# Minibinder mutations against a Herpetosiphon DUF5615 family PIN-like protein

The binder covered a surface of helices, strands and connecting loops in the C-terminal half of its target, a DUF5615 family PIN-like protein from Herpetosiphon. It was a 70-residue minibinder that laid two helices across this site. Every structure and every effect on binding described here was computed rather than measured.

Target sequence: MKVRYLFDEHVSLRLKEALLRHNRSIEILGVGDHHELVFGSSDREILTFSEQQQYIFVTQDYNTMFTHITEHIAAGFQHCGGLVIRPLTPIGILAAALYEIWYCTDLEDWNSVIEWIPL

Starting binder: RRPGETRAQRLKRFEARMRRELRAPKKRVRRAQREAIRTARSPEDAQRALLRIMDDASVDFRAILDVPFQ

Each trial mutated the current lead, the best binder up to that point.

## 1. L11V

Leu11, in the binder's first helix, rested against target Tyr99, Glu100 and Tyr103. L11V ranked lower than the starting design. Valine reached only Tyr103, probably being too short to span the patch, and binder Arg7 and Arg10 also lost their contacts.

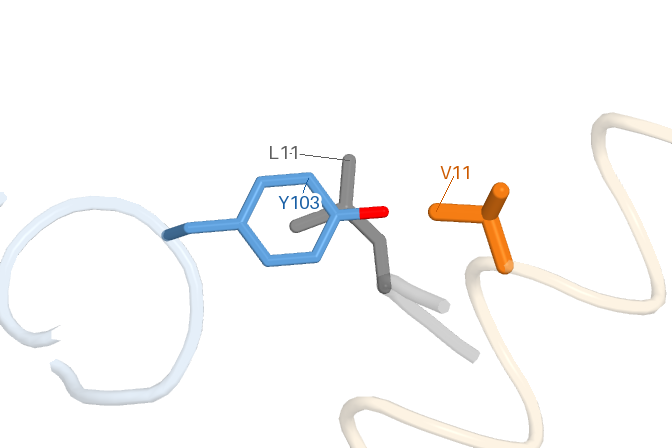
L11V beside target Tyr103, with the old binder laid onto the new pose; the old side chain is gray, the new one orange and target residues blue. These views use one predicted model apiece and draw its polar contacts as dashes; the text counts only contacts that most of the models share.

## 2. S58I

S58I replaced a second-helix serine that hydrogen-bonded to target Arg86. It came out far behind in the prediction. Isoleucine touched target Glu115, Trp116 and Leu119 but made no such bond, and its branched bulk may have been hard to accommodate.

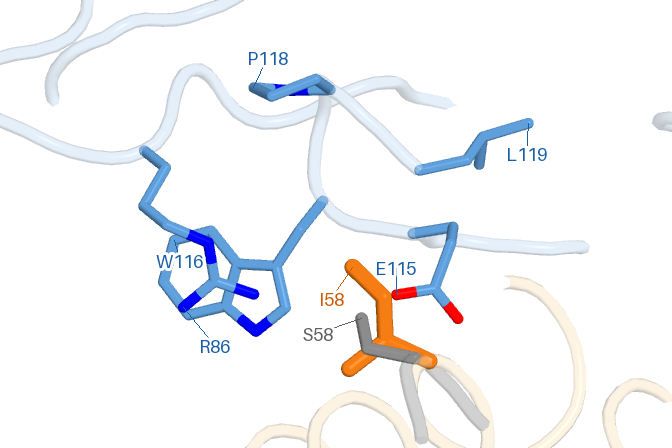
S58I among target Arg86, Glu115, Trp116 and Leu119.

## 3. Q33I and M54Y

Binder Gln33 hydrogen-bonded to the backbone of target Ile114, while binder Met54 nestled among target Phe66, Val84, Ile114, Glu115 and Trp116. Together, Q33I and M54Y scored far below the current lead. The variant could not be placed reliably. Isoleucine's side chain cannot hydrogen-bond and tyrosine may have crowded the pocket, but neither was tested alone.

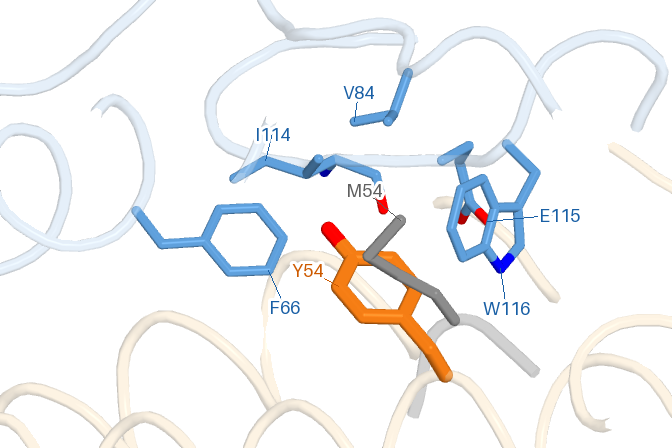
M54Y laid onto the earlier design's pose, near target Phe66, Val84 and Trp116.

## 4. R7T

R7T shortened a first-helix arginine that hydrogen-bonded to target His22 and leaned on Tyr99. The ranking hardly moved, and the mutation was not kept. Threonine only grazed Tyr99, suggesting that the arginine's contacts contributed little.

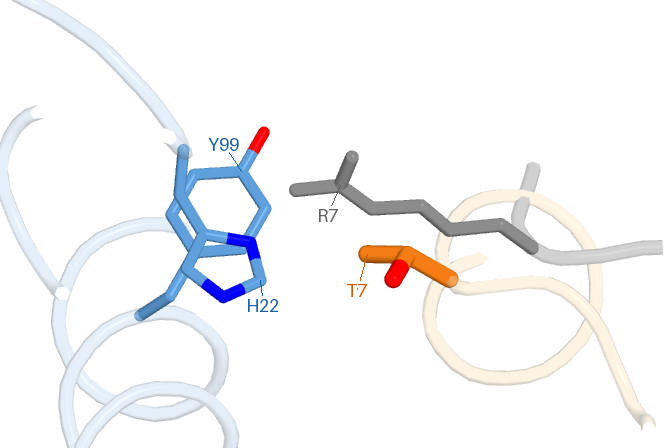
R7T with target His22 and Tyr99.

## 5. M18I

Met18, in the binder's first helix, lay against target Cys104 and Thr105. M18I was predicted to weaken binding. Isoleucine kept only Cys104, and binder Arg7 and Arg10 disengaged as a few contacts formed elsewhere. A longer, more flexible side chain may fit better here.

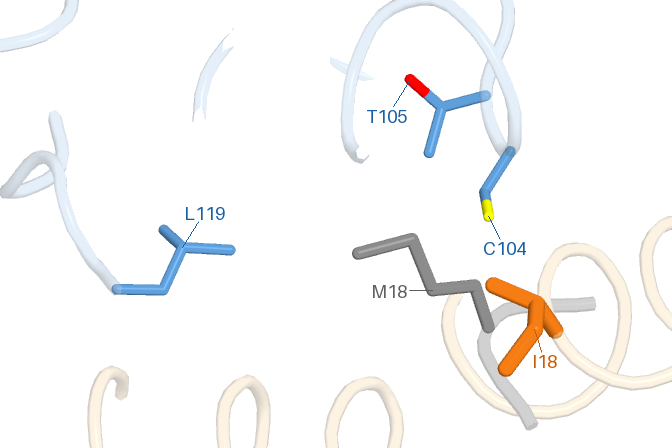
M18I near target Cys104, Thr105 and Leu119.

## 6. L50K

L50K put a charge on the second helix where leucine met target Phe66. The variant ranked far lower than the current lead. Its position on the target was uncertain, but the cost of burying lysine in a hydrophobic contact is a plausible cause.

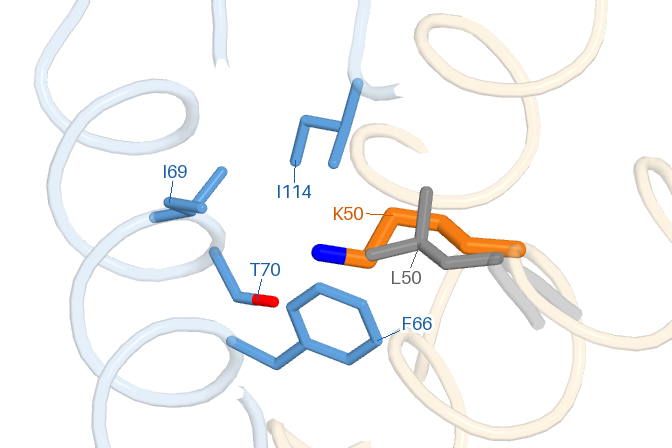
L50K laid onto the earlier design's pose, near target Phe66, Ile69, Thr70 and Ile114.

## 7. P43G and M54E

P43G changed a second-helix proline with no lasting target contact, and M54E changed the methionine in the pocket lined by target Phe66 and Trp116. The pair was predicted to destabilize the complex greatly. No dependable binding geometry emerged. A buried glutamate was a likely problem, although glycine could also have loosened the helix.

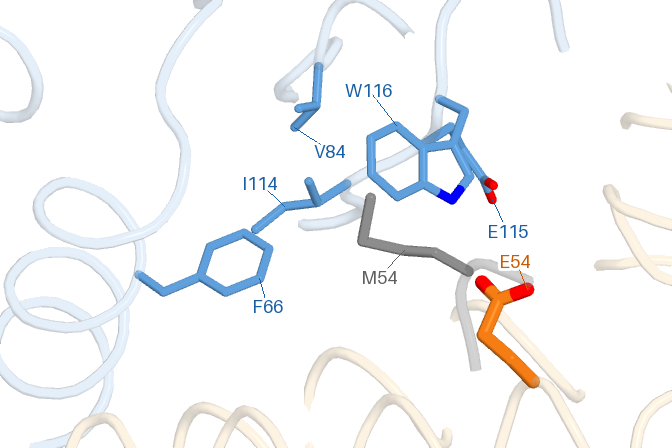
M54E laid onto the earlier design's pose, among target Phe66, Val84, Ile114 and Trp116.

## 8. K26L

Lys26, in the binder's first helix, lay against target Trp110. K26L came out ahead in the prediction and became the current lead. Leucine contacted both Trp110 and target Asp109, and its nonpolar surface probably suited the tryptophan ring. Binder Phe14, Glu15 and Arg19 gained contacts around target Tyr103 and Cys104, while binder Arg7 and Arg10 lost theirs, which therefore seemed dispensable.

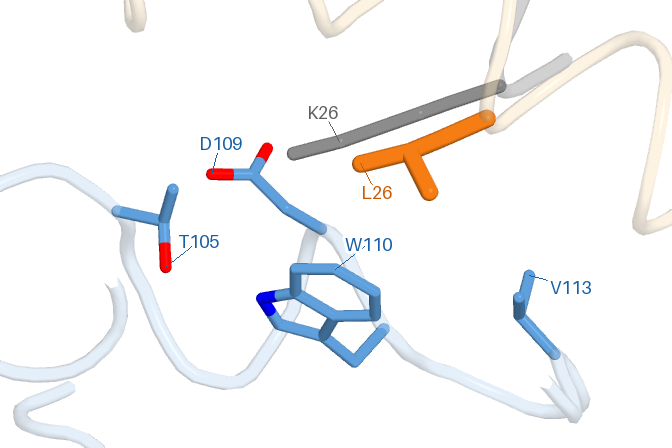
K26L with target Thr105, Asp109, Trp110 and Val113.

## 9. M18R and P43L

M18R replaced a methionine that now touched only target Cys104, and P43L replaced the proline that lacked a steady partner. The pair scored level with the current lead and was set aside. Arginine kept Cys104 and formed a salt bridge with target Glu100, while leucine met target Thr67 and Thr70. Contacts lost by binder Leu11 and Phe14 may have offset the gains.

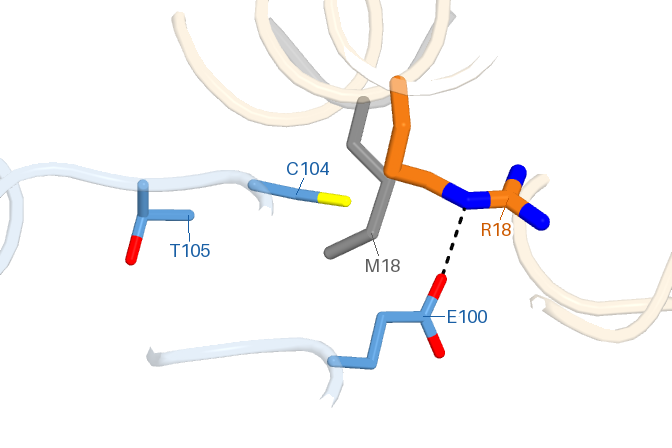
M18R with target Glu100, Cys104 and Thr105.

## 10. V29F

V29F enlarged a first-helix valine that sat against target Val113. It scored below the current lead. Phenylalanine gave up that contact and merely brushed target Glu115, suggesting that the ring did not fit the valine's space.

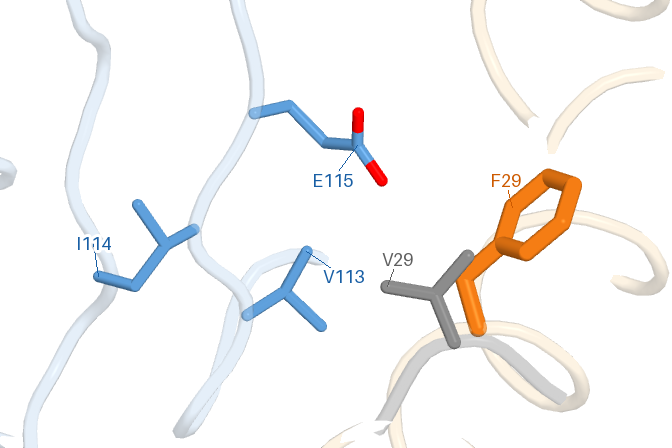
V29F beside target Val113, Ile114 and Glu115.

## 11. R19L and L65A

Binder Arg19 touched target Cys104 and Thr105 and formed a salt bridge with Asp106, while binder Leu65 met target Leu119. R19L with L65A was predicted to weaken binding. Neither new residue held a lasting contact, so either loss could have been responsible.

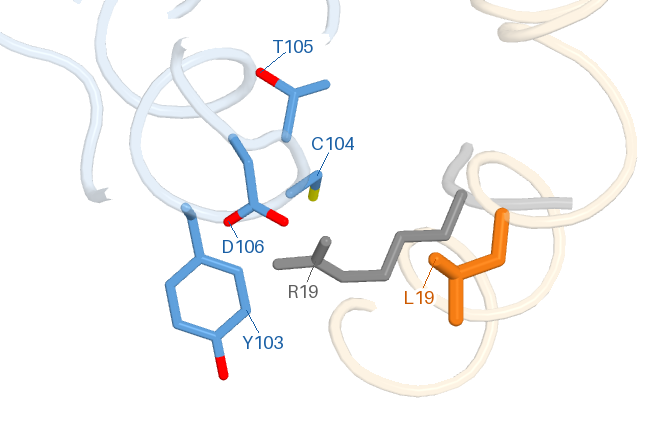
R19L near target Tyr103, Cys104, Thr105 and Asp106.

## 12. S58A

In the current lead, Ser58 hydrogen-bonded to target Arg86 and Glu115. S58A left the prediction essentially unchanged and was not adopted. Alanine only skimmed both residues. The serine's bonds thus appeared to matter little, pointing to bulk as the trouble with isoleucine in trial 2.

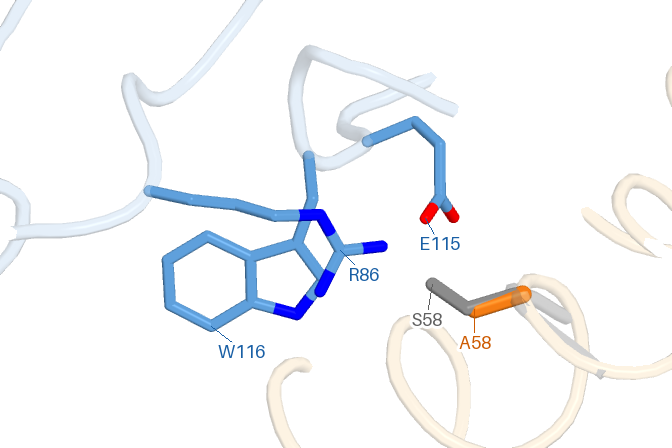
S58A with target Arg86, Glu115 and Trp116.

## 13. M18R and S58A

This trial combined M18R, at the methionine touching target Cys104, with S58A, at the serine bonded to target Arg86 and Glu115. The pair ranked higher, and both joined K26L in the current lead. Arginine again kept Cys104 and bridged to target Glu100, which binder Leu65 now touched too. Alanine lightly brushed target Arg86 and Leu119. Each mutation had appeared in a neutral trial, so the gain may have depended on their combination; the contacts did not show why.

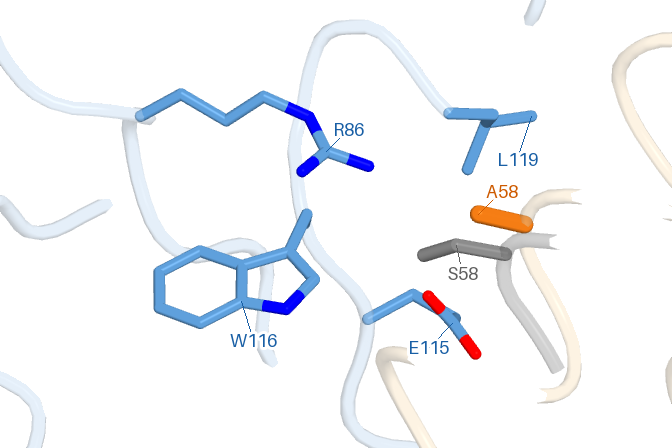
S58A with target Arg86, Glu115, Trp116 and Leu119.

## 14. L50E and A57L

On the binder's second helix, Leu50 rested on target Phe66 and Ala57 just reached target Glu115. L50E with A57L came out behind in the prediction. Glutamate hydrogen-bonded to target Tyr62 and touched Phe66 and Ile114, while the new leucine added little. Binder Arg30 lost two bonds to the target backbone. As with lysine, a charge at position 50 may have been costly, though A57L could share the blame.

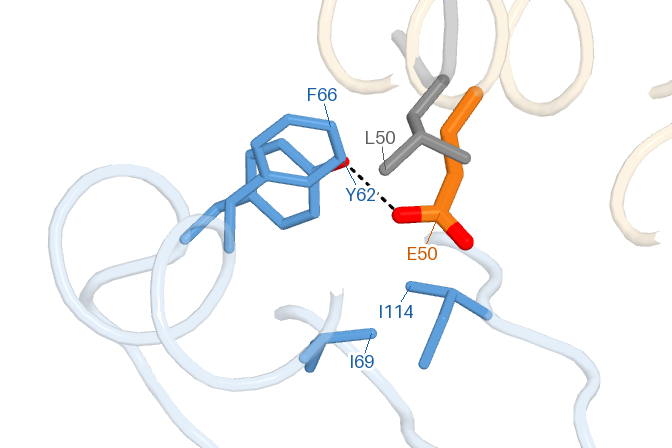
L50E among target Tyr62, Phe66, Ile69 and Ile114.

## 15. L65H

L65H replaced a leucine late in the second helix that contacted target Glu100 and Leu119. It was predicted to destabilize the complex. Histidine kept Leu119 and hydrogen-bonded to Glu100, but binder Gln47 lost its bond to target Asn63. The new polar contact perhaps did not repay the loss of leucine's hydrophobic packing.

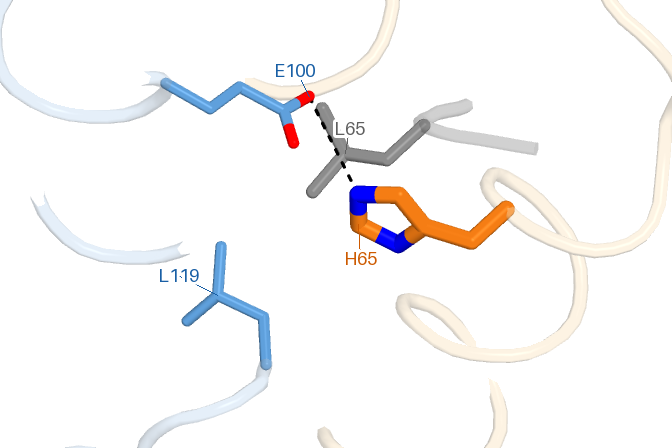
L65H with target Glu100 and Leu119.

## 16. F61M

Phe61, in the binder's second helix, lay against target Glu115 and Leu119. F61M scored above the current lead and was carried forward. Methionine kept both partners and also reached target Trp110, probably helped by its flexibility. Elsewhere, binder Arg23 gained salt bridges to target Asp106 and Asp109, while binder Arg18 lost its bridge and Arg30 lost two bonds to the target backbone.

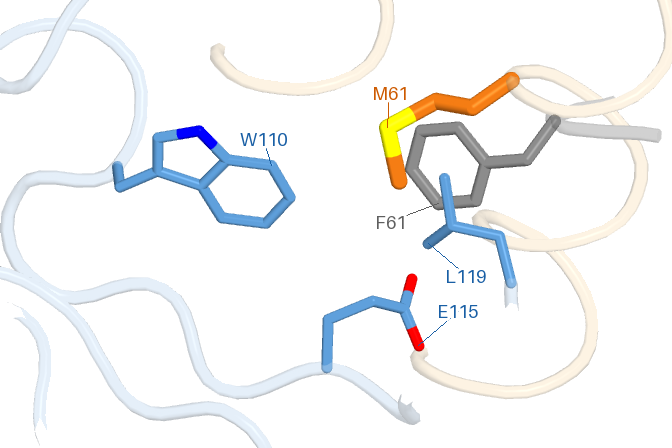
F61M with target Trp110, Glu115 and Leu119.

## 17. I37L

I37L reshaped a first-helix side chain that touched target Thr70, Ile73 and Ala74. It ranked about even with the current lead and was not retained. Leucine kept Thr70 and Ile73, suggesting that the patch tolerated either hydrophobic shape.

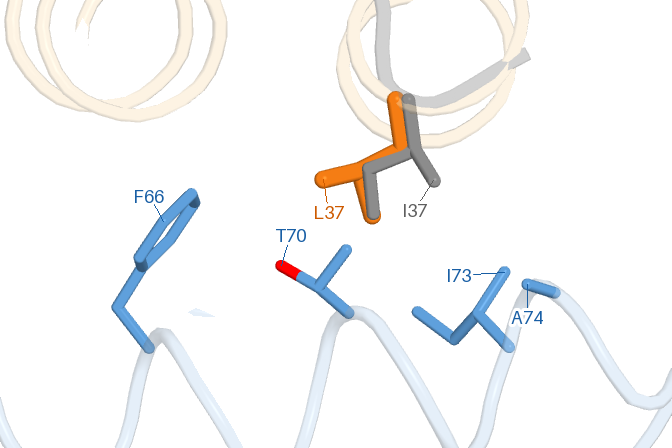
I37L near target Phe66, Thr70, Ile73 and Ala74.

## The final design and what the target wants

The best design carried M18R, K26L, S58A and F61M. It ranked far higher than the starting binder, with a confidently predicted interface.

Final binder: RRPGETRAQRLKRFEARRRRELRAPLKRVRRAQREAIRTARSPEDAQRALLRIMDDAAVDMRAILDVPFQ

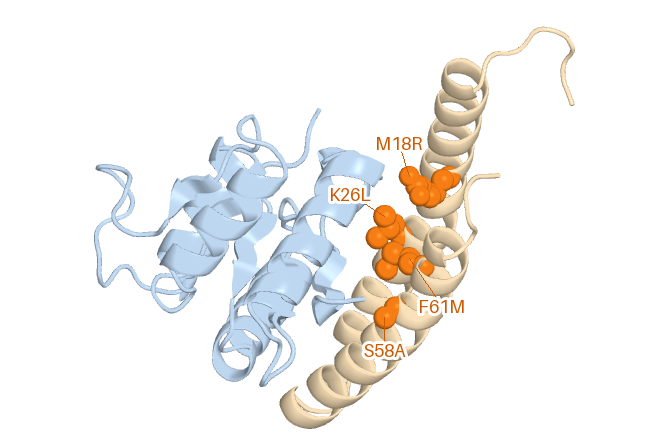
The final complex, with the target pale blue, the binder pale orange and side chains that differ from the start as orange spheres.

The predictions favored a hydrophobic center, with binder Leu50, Leu51 and Met54 covering target Phe66 and the latter two reaching Trp116. Hydrogen bonds ran from binder Gln33, Gln47 and Asp55 to the target's Ile114 backbone, Asn63 and Trp116, respectively, although none was tested in isolation.

Around target Trp110, they favored nonpolar, nonaromatic side chains: leucine at binder position 26 and methionine at 61. They also preferred a compact valine at 29, a small residue at 58 and leucine at 65, and accepted either isoleucine or leucine at 37. Binder Arg19 and Arg23 complemented the acidic patch at target Asp106 and Asp109. Arginine at 18 was part of a gain only alongside S58A, and its salt bridge did not persist.

The predictions disfavored charge at binder position 50, bulk at 29 or 58, and shorter, β-branched residues at 11 or 18. Both variants that replaced Met54 fell far behind, though each carried a second mutation. A new hydrogen bond or salt bridge did not by itself ensure stronger predicted binding.